Researcher: The target is an M48 family metallopeptidase from an uncultured Clostridium species, possibly just one domain of it. The binder is a 91-residue miniprotein. Here are the two sequences.
Target: MIESNEEYVRLYRVYIEIHVKDKNNTAKKQELLKKWYQEKVKKKFAELVHEYEQIVKEDVNNIRVITMQTRWGSCNVESGNINLNLELIKKPRYCIEYVILHELAHLKYPNHNKQFWDYMSVHMPNWEWRKNKLESIN
Starting binder: EVVVTMEVDDGMSQEEVVEAIFEFAEAFAEEARKEKNKKIKRRLRRLHRKTLKLAKELARIVKKGGYEDKEDLENFLMFLVYKLETDDDDQ

Folding the sequences together gives this model.
């Protein structure tokens, strides 16, 4: 008897359906969808930020996810707040982690001097490779 | 109402996902060519351009080494859905 029962994990298929109509969602519905999505992204970024807070022993006060034109992130040292570009969610994780550490490092070293980059090198030895990757896929 | 669909499954490589998004972009363009309603046609053309831009972005990422795991690729796909779902007619 050469027949066997095969049991295997079913591959899951996901259908992405875009419904195109002649009427827009209301401005309020668009605003709610945008806020919902930004909070979802903020939650994902917060998980990574909390991991790096443990590594560098710094505390971030608040994380904002916003659209930024010329930067991937920013840090307000006085408030302890960091901003992360919404577009960053599209990048490989190692690029996201580089930006997060870069902004956390500003809590301790506000300027891009030797101390800042030495700090980056201690906590992320390959930070330059990650930075170059982020720039090359932009 | 016009419905344009893309299929993604957990067995697809990152390159296969890139190809699927390019096909998705072409599907918007194909439906736009058939569409008689001016407003729907204009929206389909806009969705074609947005999807094509994102397909090219993903292609660059994959060419440069891609993502470490599937969750990160899923984050890109979620961004794609978000951009297409928040497309509106304010011009």
How does this starting design sit?

Modeller: The binder's first strand lies along a target strand, with backbone hydrogen bonds from Val2, Val4, Met6 and Val8 to the target's Val20, Ile18, Ile16 and Val14. Between them, the binder's Glu7 forms a salt bridge with the target's Arg13. The binder's helices 2 and 3 cover target helices rich in lysine, where binder Phe79 packs on target Tyr37, Glu87, Ile89 and Lys90. All of this, and every binding effect we discuss, is computed; nothing has been measured.

Researcher: Trial 1 edits strand 1, helix 2 and helix 3. I'd welcome your opinion on whether V4I, E57A and F79M together push the affinity of the binder up or down.

Modeller: Down, by a large predicted margin, so the template stays as it is. Ile4 keeps the backbone bond to target Ile18. Ala57 loses the salt bridge Glu57 makes with target Lys90, and Met79 keeps Tyr37, Ile89 and Lys90 but lets go of Glu87. A likely reason is the lost charge pair at 57, though the three edits can't be separated.

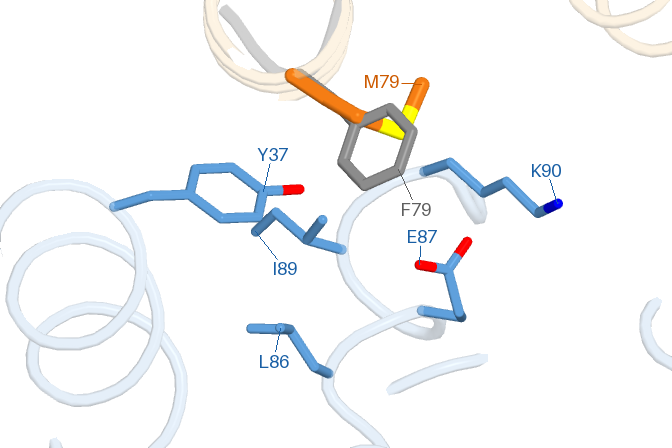
F79M, with the old side chain in gray, the new one in orange and the target's Tyr37, Leu86, Glu87, Ile89 and Lys90 in blue. In every panel, a dashed line is a polar contact in that particular model; only those that persist from model to model count as bonds in the text.

Researcher: Trial 2 has K39R on helix 2, with K83E and T86L on helix 3. Describe how this variant binds the target compared with the template.

Modeller: It is predicted to bind more tightly, so all three edits are carried forward. Lys39 packs on target Asp22; Arg39 hydrogen-bonds to that residue's backbone. Lys83 touches nothing, and Glu83 ends up near target Glu87, a like charge that is unlikely to help. Thr86 packs on target Leu33 and Lys34, while Leu86 stays on Leu33, where a greasier side chain plausibly fits better.

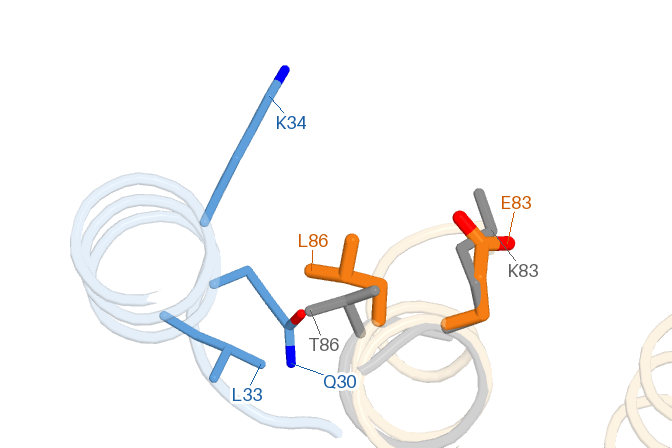
T86L and K83E, beside the target's Gln30, Leu33 and Lys34.

Researcher: Trial 3 combines E7W on strand 1 with E71F and L84Q on helix 3. Any binding benefit?

Modeller: None. It's a large predicted liability, and the template is kept. In the template, Glu7 pairs with target Arg13, Glu71 with target Lys44 and Arg93, and Leu84 packs on target Ile18. The variant has no reliably predicted placement, so its new contacts can't be read. Losing two negative charges that face basic residues may contribute.

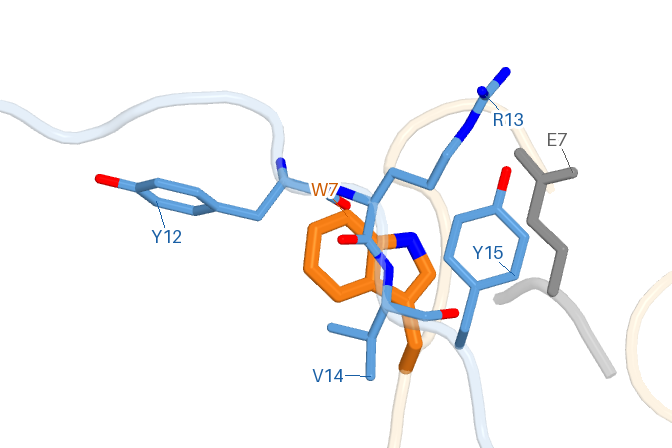
E7W, with the variant laid onto the earlier design's pose, near the target's Tyr12, Arg13, Val14 and Tyr15.

Researcher: Trial 4 pairs E7L on strand 1 with D69R in a loop and L86K on helix 3. Would these leave the binder binding the target any differently from the template?

Modeller: Yes, much more weakly, according to the prediction; none of them is kept. Glu7 has its salt bridge with target Arg13, Asp69 only grazes target Arg93, and Leu86 packs on target Leu33. Again the variant's pose is too uncertain to interpret. One plausible factor is charge: two new positive side chains arrive at a surface already rich in lysine and arginine.

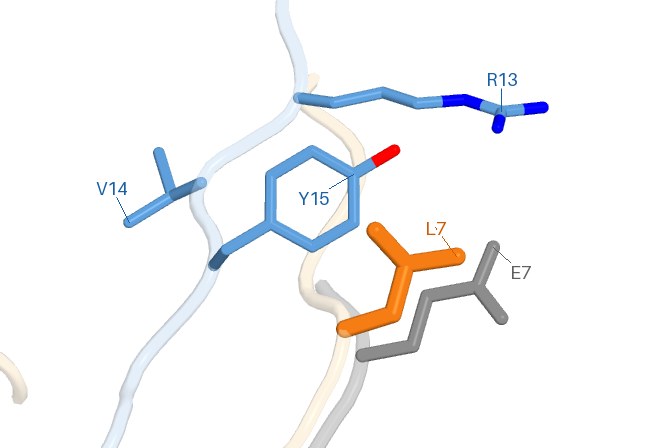
E7L, near the target's Arg13, Val14 and Tyr15.

Researcher: Trial 5, briefly: D9F on strand 1, M78H and L86T on helix 3, and binding?

Modeller: Impairs it, with a large predicted loss, so the template stands. Asp9 packs on target Arg13, Met78 on target Tyr37 and Leu86 on target Leu33. How the replacements sit is unclear, so the contacts can't explain the result. L86T does restore the starting residue, but it comes with two other edits and can't be judged alone.

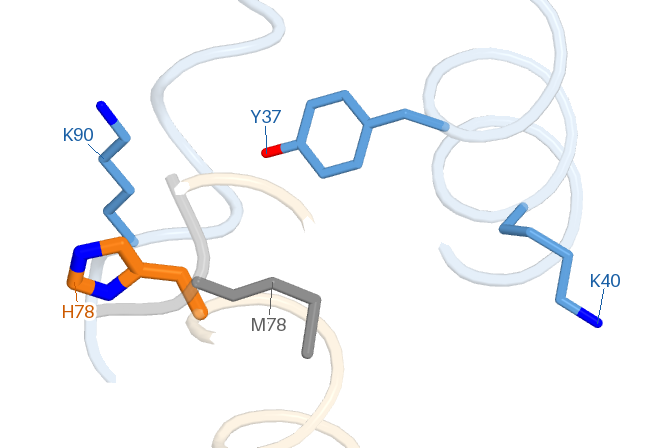
M78H, near the target's Tyr37, Lys40 and Lys90.

Researcher: Trial 6 is D10E in the loop after strand 1, R43K on helix 2 and Y82L on helix 3. Up or down for the binder's affinity, in your opinion?

Modeller: Down, by prediction, though less drastically than a collapse; the template is unchanged. Glu10 keeps the backbone pairing with target Tyr12 but loses the extra side-chain bond to that residue's backbone. Lys43 still reaches target Val20, Lys21 and Asn24. Tyr82 packs on target Leu33, Lys34 and Tyr37, and Leu82 gives up Lys34. The smaller, ringless side chain may simply cover less.

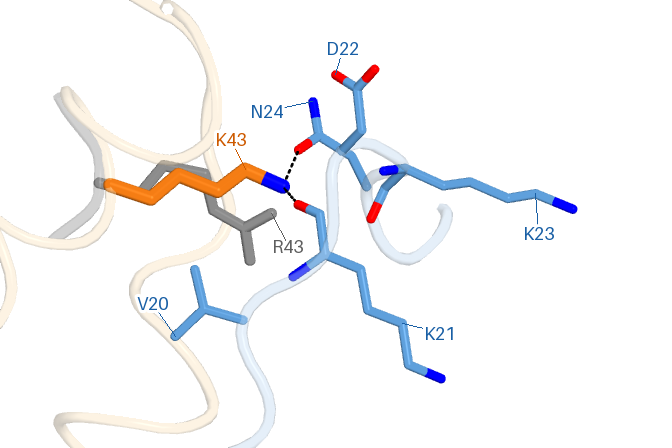
R43K, beside the target's Val20, Lys21, Asp22, Lys23 and Asn24.

Researcher: Trial 7 puts F24L on helix 1, and F76H and L86N on helix 3. How does that variant bind compared with the template?

Modeller: Much more weakly, the model predicts, and the edits are dropped. Phe24 packs on target Ile16 and Ile18, Phe76 on target Lys90, and Leu86 on target Leu33. No trustworthy pose comes back for the variant. All three edits shrink or polarise a hydrophobic side chain, which probably costs packing, but their shares are unknown.

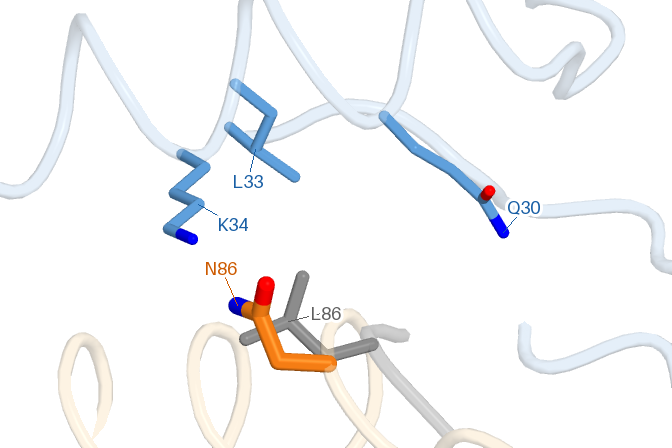
L86N, near the target's Gln30, Leu33 and Lys34.

Researcher: Trial 8 has L54N on helix 2, then D88N and D89M at the end of helix 3. Any binding benefit?

Modeller: Yes, a predicted benefit, and all three join the template. Leu54 only brushes target Lys90, whereas Asn54 hydrogen-bonds to it. Asp88 packs on target Asn24; Asn88 moves to target Ile18 and bonds to the backbone of His19. Asp89 touches nothing, while Met89 packs on target Lys29, Gln30 and Leu33. New contact at all three positions fits the gain, but doesn't rank them.

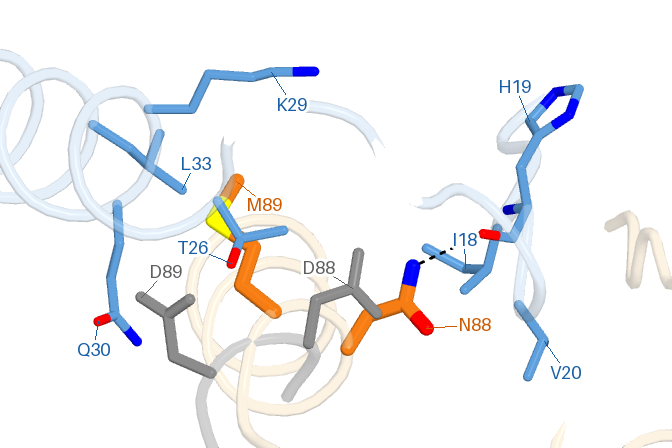
D89M and D88N, beside the target's Ile18, His19, Val20, Thr26, Lys29, Gln30 and Leu33.

Researcher: Trial 9 makes four edits: V3M on strand 1, D10I and Y67F in loops, and F79Y on helix 3. Does the binder bind any differently from the template?

Modeller: No, essentially no differently, by prediction, so the template stays. Met3 keeps Val3's packing on target Glu17 and His19. Ile10 loses the backbone pairing with target Tyr12 and packs on target Val9. Phe67 loses Tyr67's bond to the backbone of target Lys90 but still packs there. Tyr79 keeps all of Phe79's packing, and its backbone now bonds to target Tyr37. Gains and losses may cancel out.

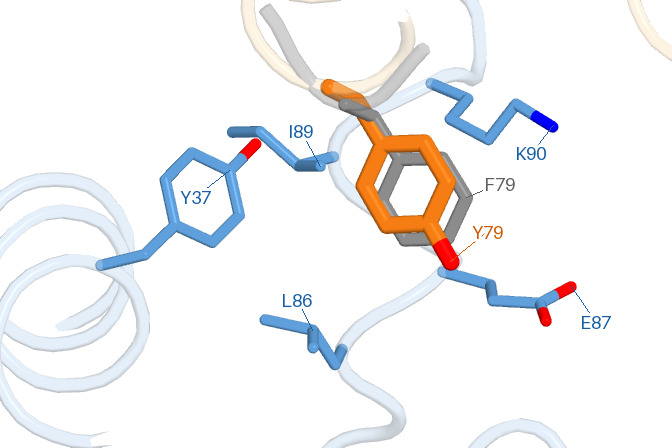
F79Y, among the target's Tyr37, Leu86, Glu87, Ile89 and Lys90.

Researcher: Trial 10 stays on helix 3 with E74V, M78E and F79H. Briefly, what happens to binding?

Modeller: It is impaired, with a large predicted loss, and the template is retained. The binder docks in a different pose, so contacts don't compare one to one. Val74 gains packing on target Ile18, and Glu78 only skims target Gln30 and Leu33. Phe79 covers Tyr37, Leu86, Glu87, Ile89 and Lys90 on the target; His79 touches Leu33 and Trp36 instead. A smaller, more polar ring may hold that patch poorly.

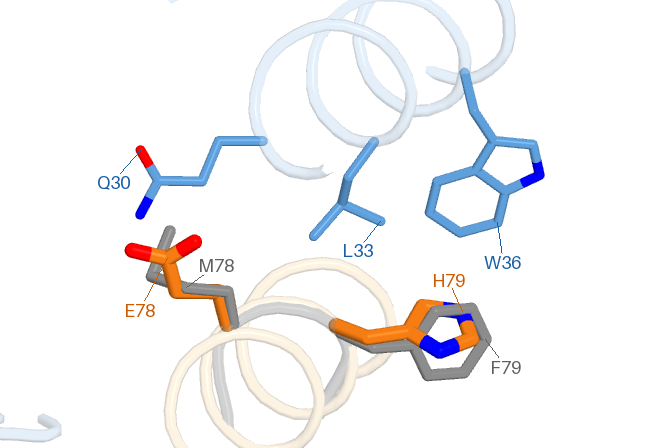
F79H and M78E, with the old binder laid onto the new pose, near the target's Gln30, Leu33 and Trp36.

Researcher: Trial 11 is M6T and E7Q on strand 1, R60A on helix 2 and F79Y on helix 3. Is the binder's affinity pushed up or down?

Modeller: Down, and far down in the prediction; nothing is carried over. Thr6 loses the backbone bond to target Ile16, Gln7 the salt bridge with target Arg13, and Ala60 the bond Arg60 makes to the backbone of target Ile137. Tyr79 keeps Phe79's packing. The pose shifts, and the strand bonds from Val2 and Val4 go too. Losing the charge at 7 is a plausible contributor.

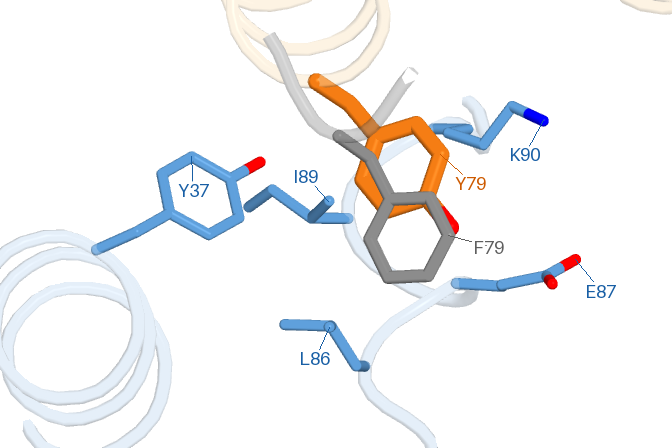
F79Y, among the target's Tyr37, Leu86, Glu87, Ile89 and Lys90.

Researcher: Trial 12 brings M6L on strand 1, D69Q in a loop, and F79I and Y82M on helix 3. Describe its binding against the template.

Modeller: It is predicted to bind much more weakly, so the template holds. Leu6 keeps the backbone bond to target Ile16 and packs there too. Residue 69 grazes target Arg93 either way. Ile79 loses target Leu86 and Glu87, and Met82 trades target Lys34 for Trp36. Replacing two aromatic rings on one helix face probably reduces packing.

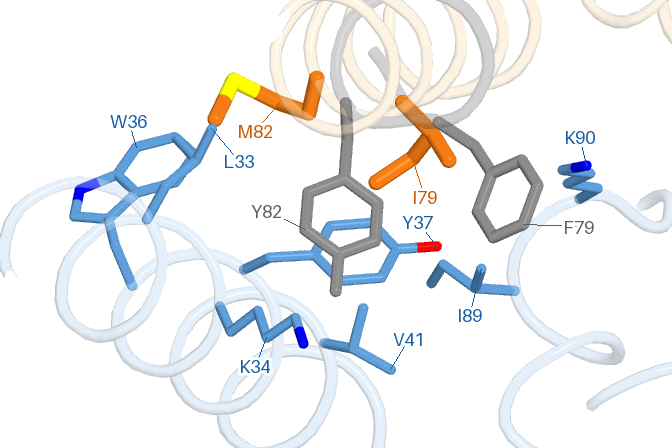
F79I and Y82M, near the target's Leu33, Lys34, Trp36, Tyr37, Val41, Ile89 and Lys90.

Researcher: Trial 13 has D10S and E35L in loops, L44V on helix 2 and L86P on helix 3. Any benefit to binding?

Modeller: None. The prediction makes it a serious liability, and the template stays. Ser10 and Val44 keep their predecessors' contacts, with target Tyr12 and Val20. Leu35 loses Glu35's salt bridge with target Lys21. Pro86 loses everything Leu86 has: packing on target Gln30, Leu33 and Lys34, and a backbone bond to Gln30. Proline tends to disrupt helices, which may matter here.

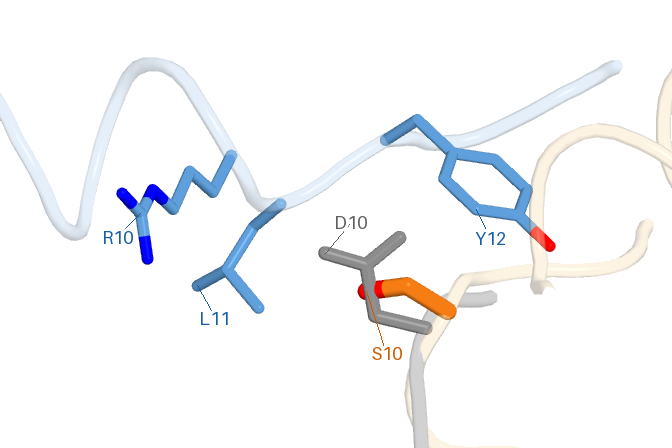
D10S, beside the target's Arg10, Leu11 and Tyr12.

Researcher: Trial 14 is E7R on strand 1, I40L on helix 2 and F79V on helix 3. Would that bind differently from the template?

Modeller: Yes, far more weakly as predicted, and the edits are discarded. Arg7 swaps a salt bridge with target Arg13 for a like charge beside it. Leu40 actually gains packing, adding target Val20 and Asp22 to Lys21. Val79 drops target Leu86 and Glu87. Repulsion at position 7 is a reasonable suspect, with the smaller residue at 79 another.

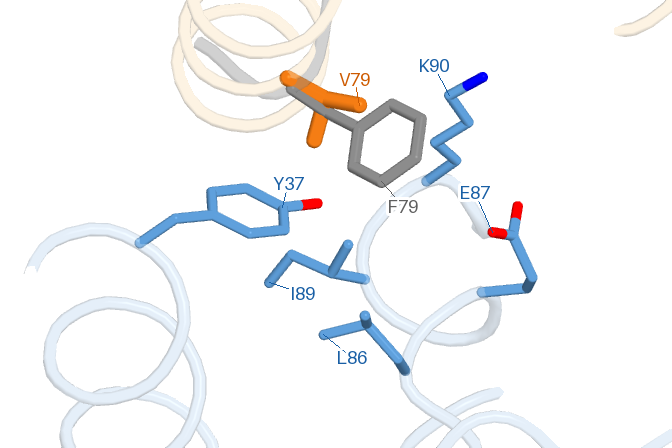
F79V, among the target's Tyr37, Leu86, Glu87, Ile89 and Lys90.

Researcher: Trial 15 changes R43I on helix 2, and E71K, Y82L and M89H on helix 3. Briefly, the effect on binding?

Modeller: A large predicted impairment, leaving the template alone. Ile43 still packs on target Val20 but loses the bond to its backbone. Lys71 loses Glu71's salt bridge with target Lys44. Leu82 keeps only target Tyr37, and His89 only target Gln30. Contact shrinks at every edited site, which fits the loss without singling one out.

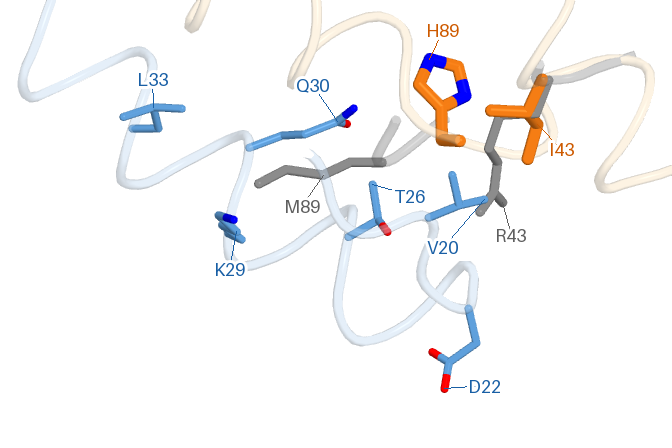
M89H and R43I, near the target's Val20, Asp22, Thr26, Lys29, Gln30 and Leu33.

Researcher: Trial 16 puts V2I and T5K on strand 1 and N75G on helix 3. Your opinion: affinity up or down?

Modeller: Down, heavily, in the prediction; the template is untouched. Ile2 keeps the backbone bond to target Val20 but not the packing on Val20 and Lys21. Lys5 holds target Glu17 and loses Tyr15. Asn75 packs on target Lys44 and Ile89, which Gly75 cannot replace. Glycine has no side chain and loosens helices, a likely part of the cost.

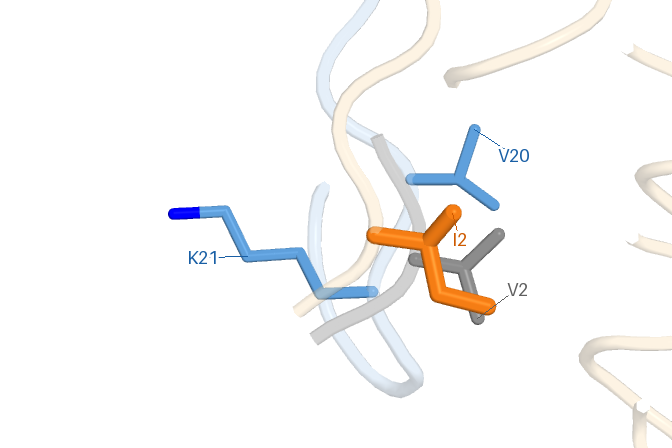
V2I, beside the target's Val20 and Lys21.

Researcher: Trial 17 combines D10E and E35T in loops with E85L and M89D on helix 3. How does it bind compared with the template?

Modeller: More weakly, by a plain predicted margin, so the template remains. Glu10 keeps Asp10's contacts with target Tyr12. Thr35 loses the salt bridge with target Lys21. Leu85 gives up packing on target Ile18 for a backbone bond to Gln30. Asp89 loses all of Met89's packing on target Lys29, Gln30 and Leu33, perhaps because it is short and charged.

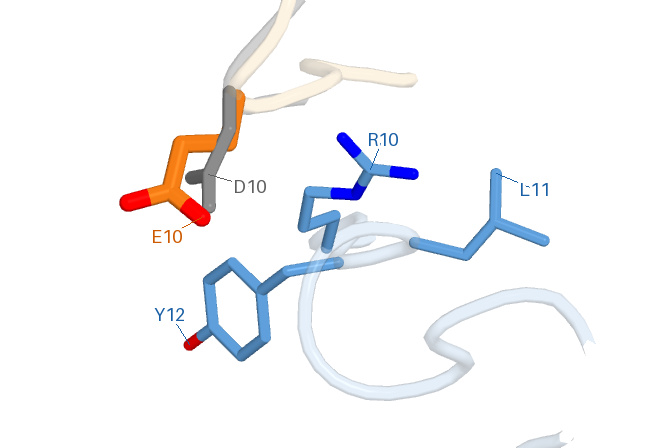
D10E, near the target's Arg10, Leu11 and Tyr12.

Researcher: Trial 18 is V4I on strand 1, E35K in a loop, L44K on helix 2 and E71D on helix 3. Any binding benefit?

Modeller: None. It's a large liability in the prediction, and the template carries on. Val4 bonds to target Ile18 through the backbone, Leu44 packs on target Val20, and Glu35 and Glu71 pair with target Lys21 and Lys44. The variant's pose can't be trusted, so its contacts are unknown. Lysine at 35 would put a positive charge where a negative one meets a lysine, a possible factor.

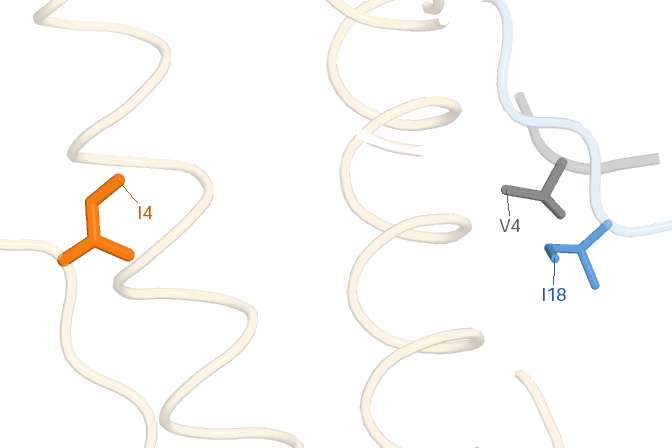
V4I, with the variant laid onto the earlier design's pose, near the target's Ile18.

Researcher: Trial 19 has E23R on helix 1, with E74V, M78E and V81A on helix 3. Does it bind the target any differently from the template?

Modeller: Yes, more strongly, by prediction, and all four edits enter the template. Residue 23 touches nothing before or after. Glu74 is idle, while Val74 packs on target Tyr12 and Val14. Met78 merely skims the target; Glu78 forms salt bridges with target Lys40 and Lys44. Ala81 keeps Val81's packing on target Ile16. Opposite charges at 78 are a likely help, even though Glu71 loses its own bridge to Lys44.

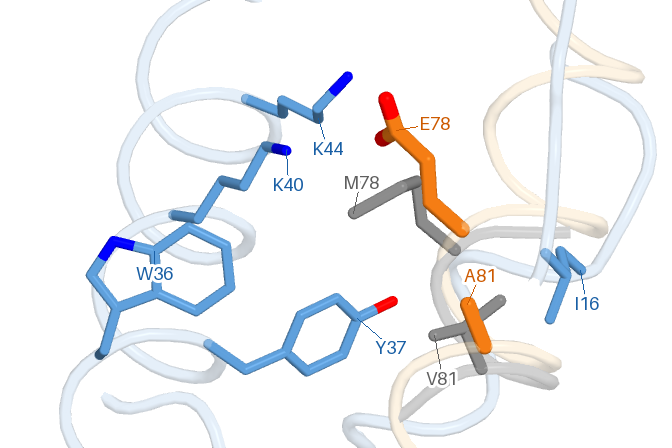
M78E and V81A, beside the target's Ile16, Trp36, Tyr37, Lys40 and Lys44.

Researcher: Which design is the overall best, then?

Modeller: This one, from trial 19. It holds the edits of trials 2, 8 and 19, and is predicted to bind far better than the starting design.
Final binder: EVVVTMEVDDGMSQEEVVEAIFRFAEAFAEEARKEKNKRIKRRLRRLHRKTLKNAKELARIVKKGGYEDKEDLVNFLEFLAYELELDNMDQ

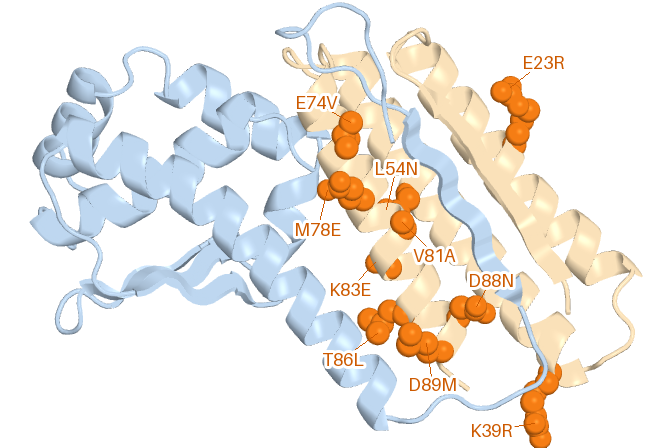
The whole final complex, with the target in pale blue, the binder in pale orange and the side chains that differ from the start as orange spheres.

Researcher: What does this target want from a binder?

Modeller: The predictions favor a strand paired with target residues 14 to 20, with Glu7 facing Arg13. Trp, Leu, Gln and Arg at 7 all appear in much weaker variants, always with other edits.

On helix 3, they favor a large aromatic at 79. Met, His, Ile and Val there all accompany large losses; Tyr sits in one neutral variant and one poor one, so it looks tolerable. Tyr82 is best left alone, as Leu and Met come with losses. Leu86 and Met89 suit the patch around Leu33, where polar replacements and proline fare badly in combination.

The target's lysines call for negative or hydrogen-bonding partners: Glu78 for Lys40 and Lys44, Glu57 for Lys90 and Lys91, Asn54 for Lys90. Val74 adds packing on Tyr12 and Val14. E74V and M78E also occur in trial 10, which fails with F79H, so their value seems to depend on the company they keep, and His79 is the natural suspect.

Avoid positive charge facing Arg13 or the lysines, small or polar side chains in the hydrophobic patches, and glycine or proline in helix 3. Since edits were always tried in groups, treat each of these as a well-supported guess, not a proven rule.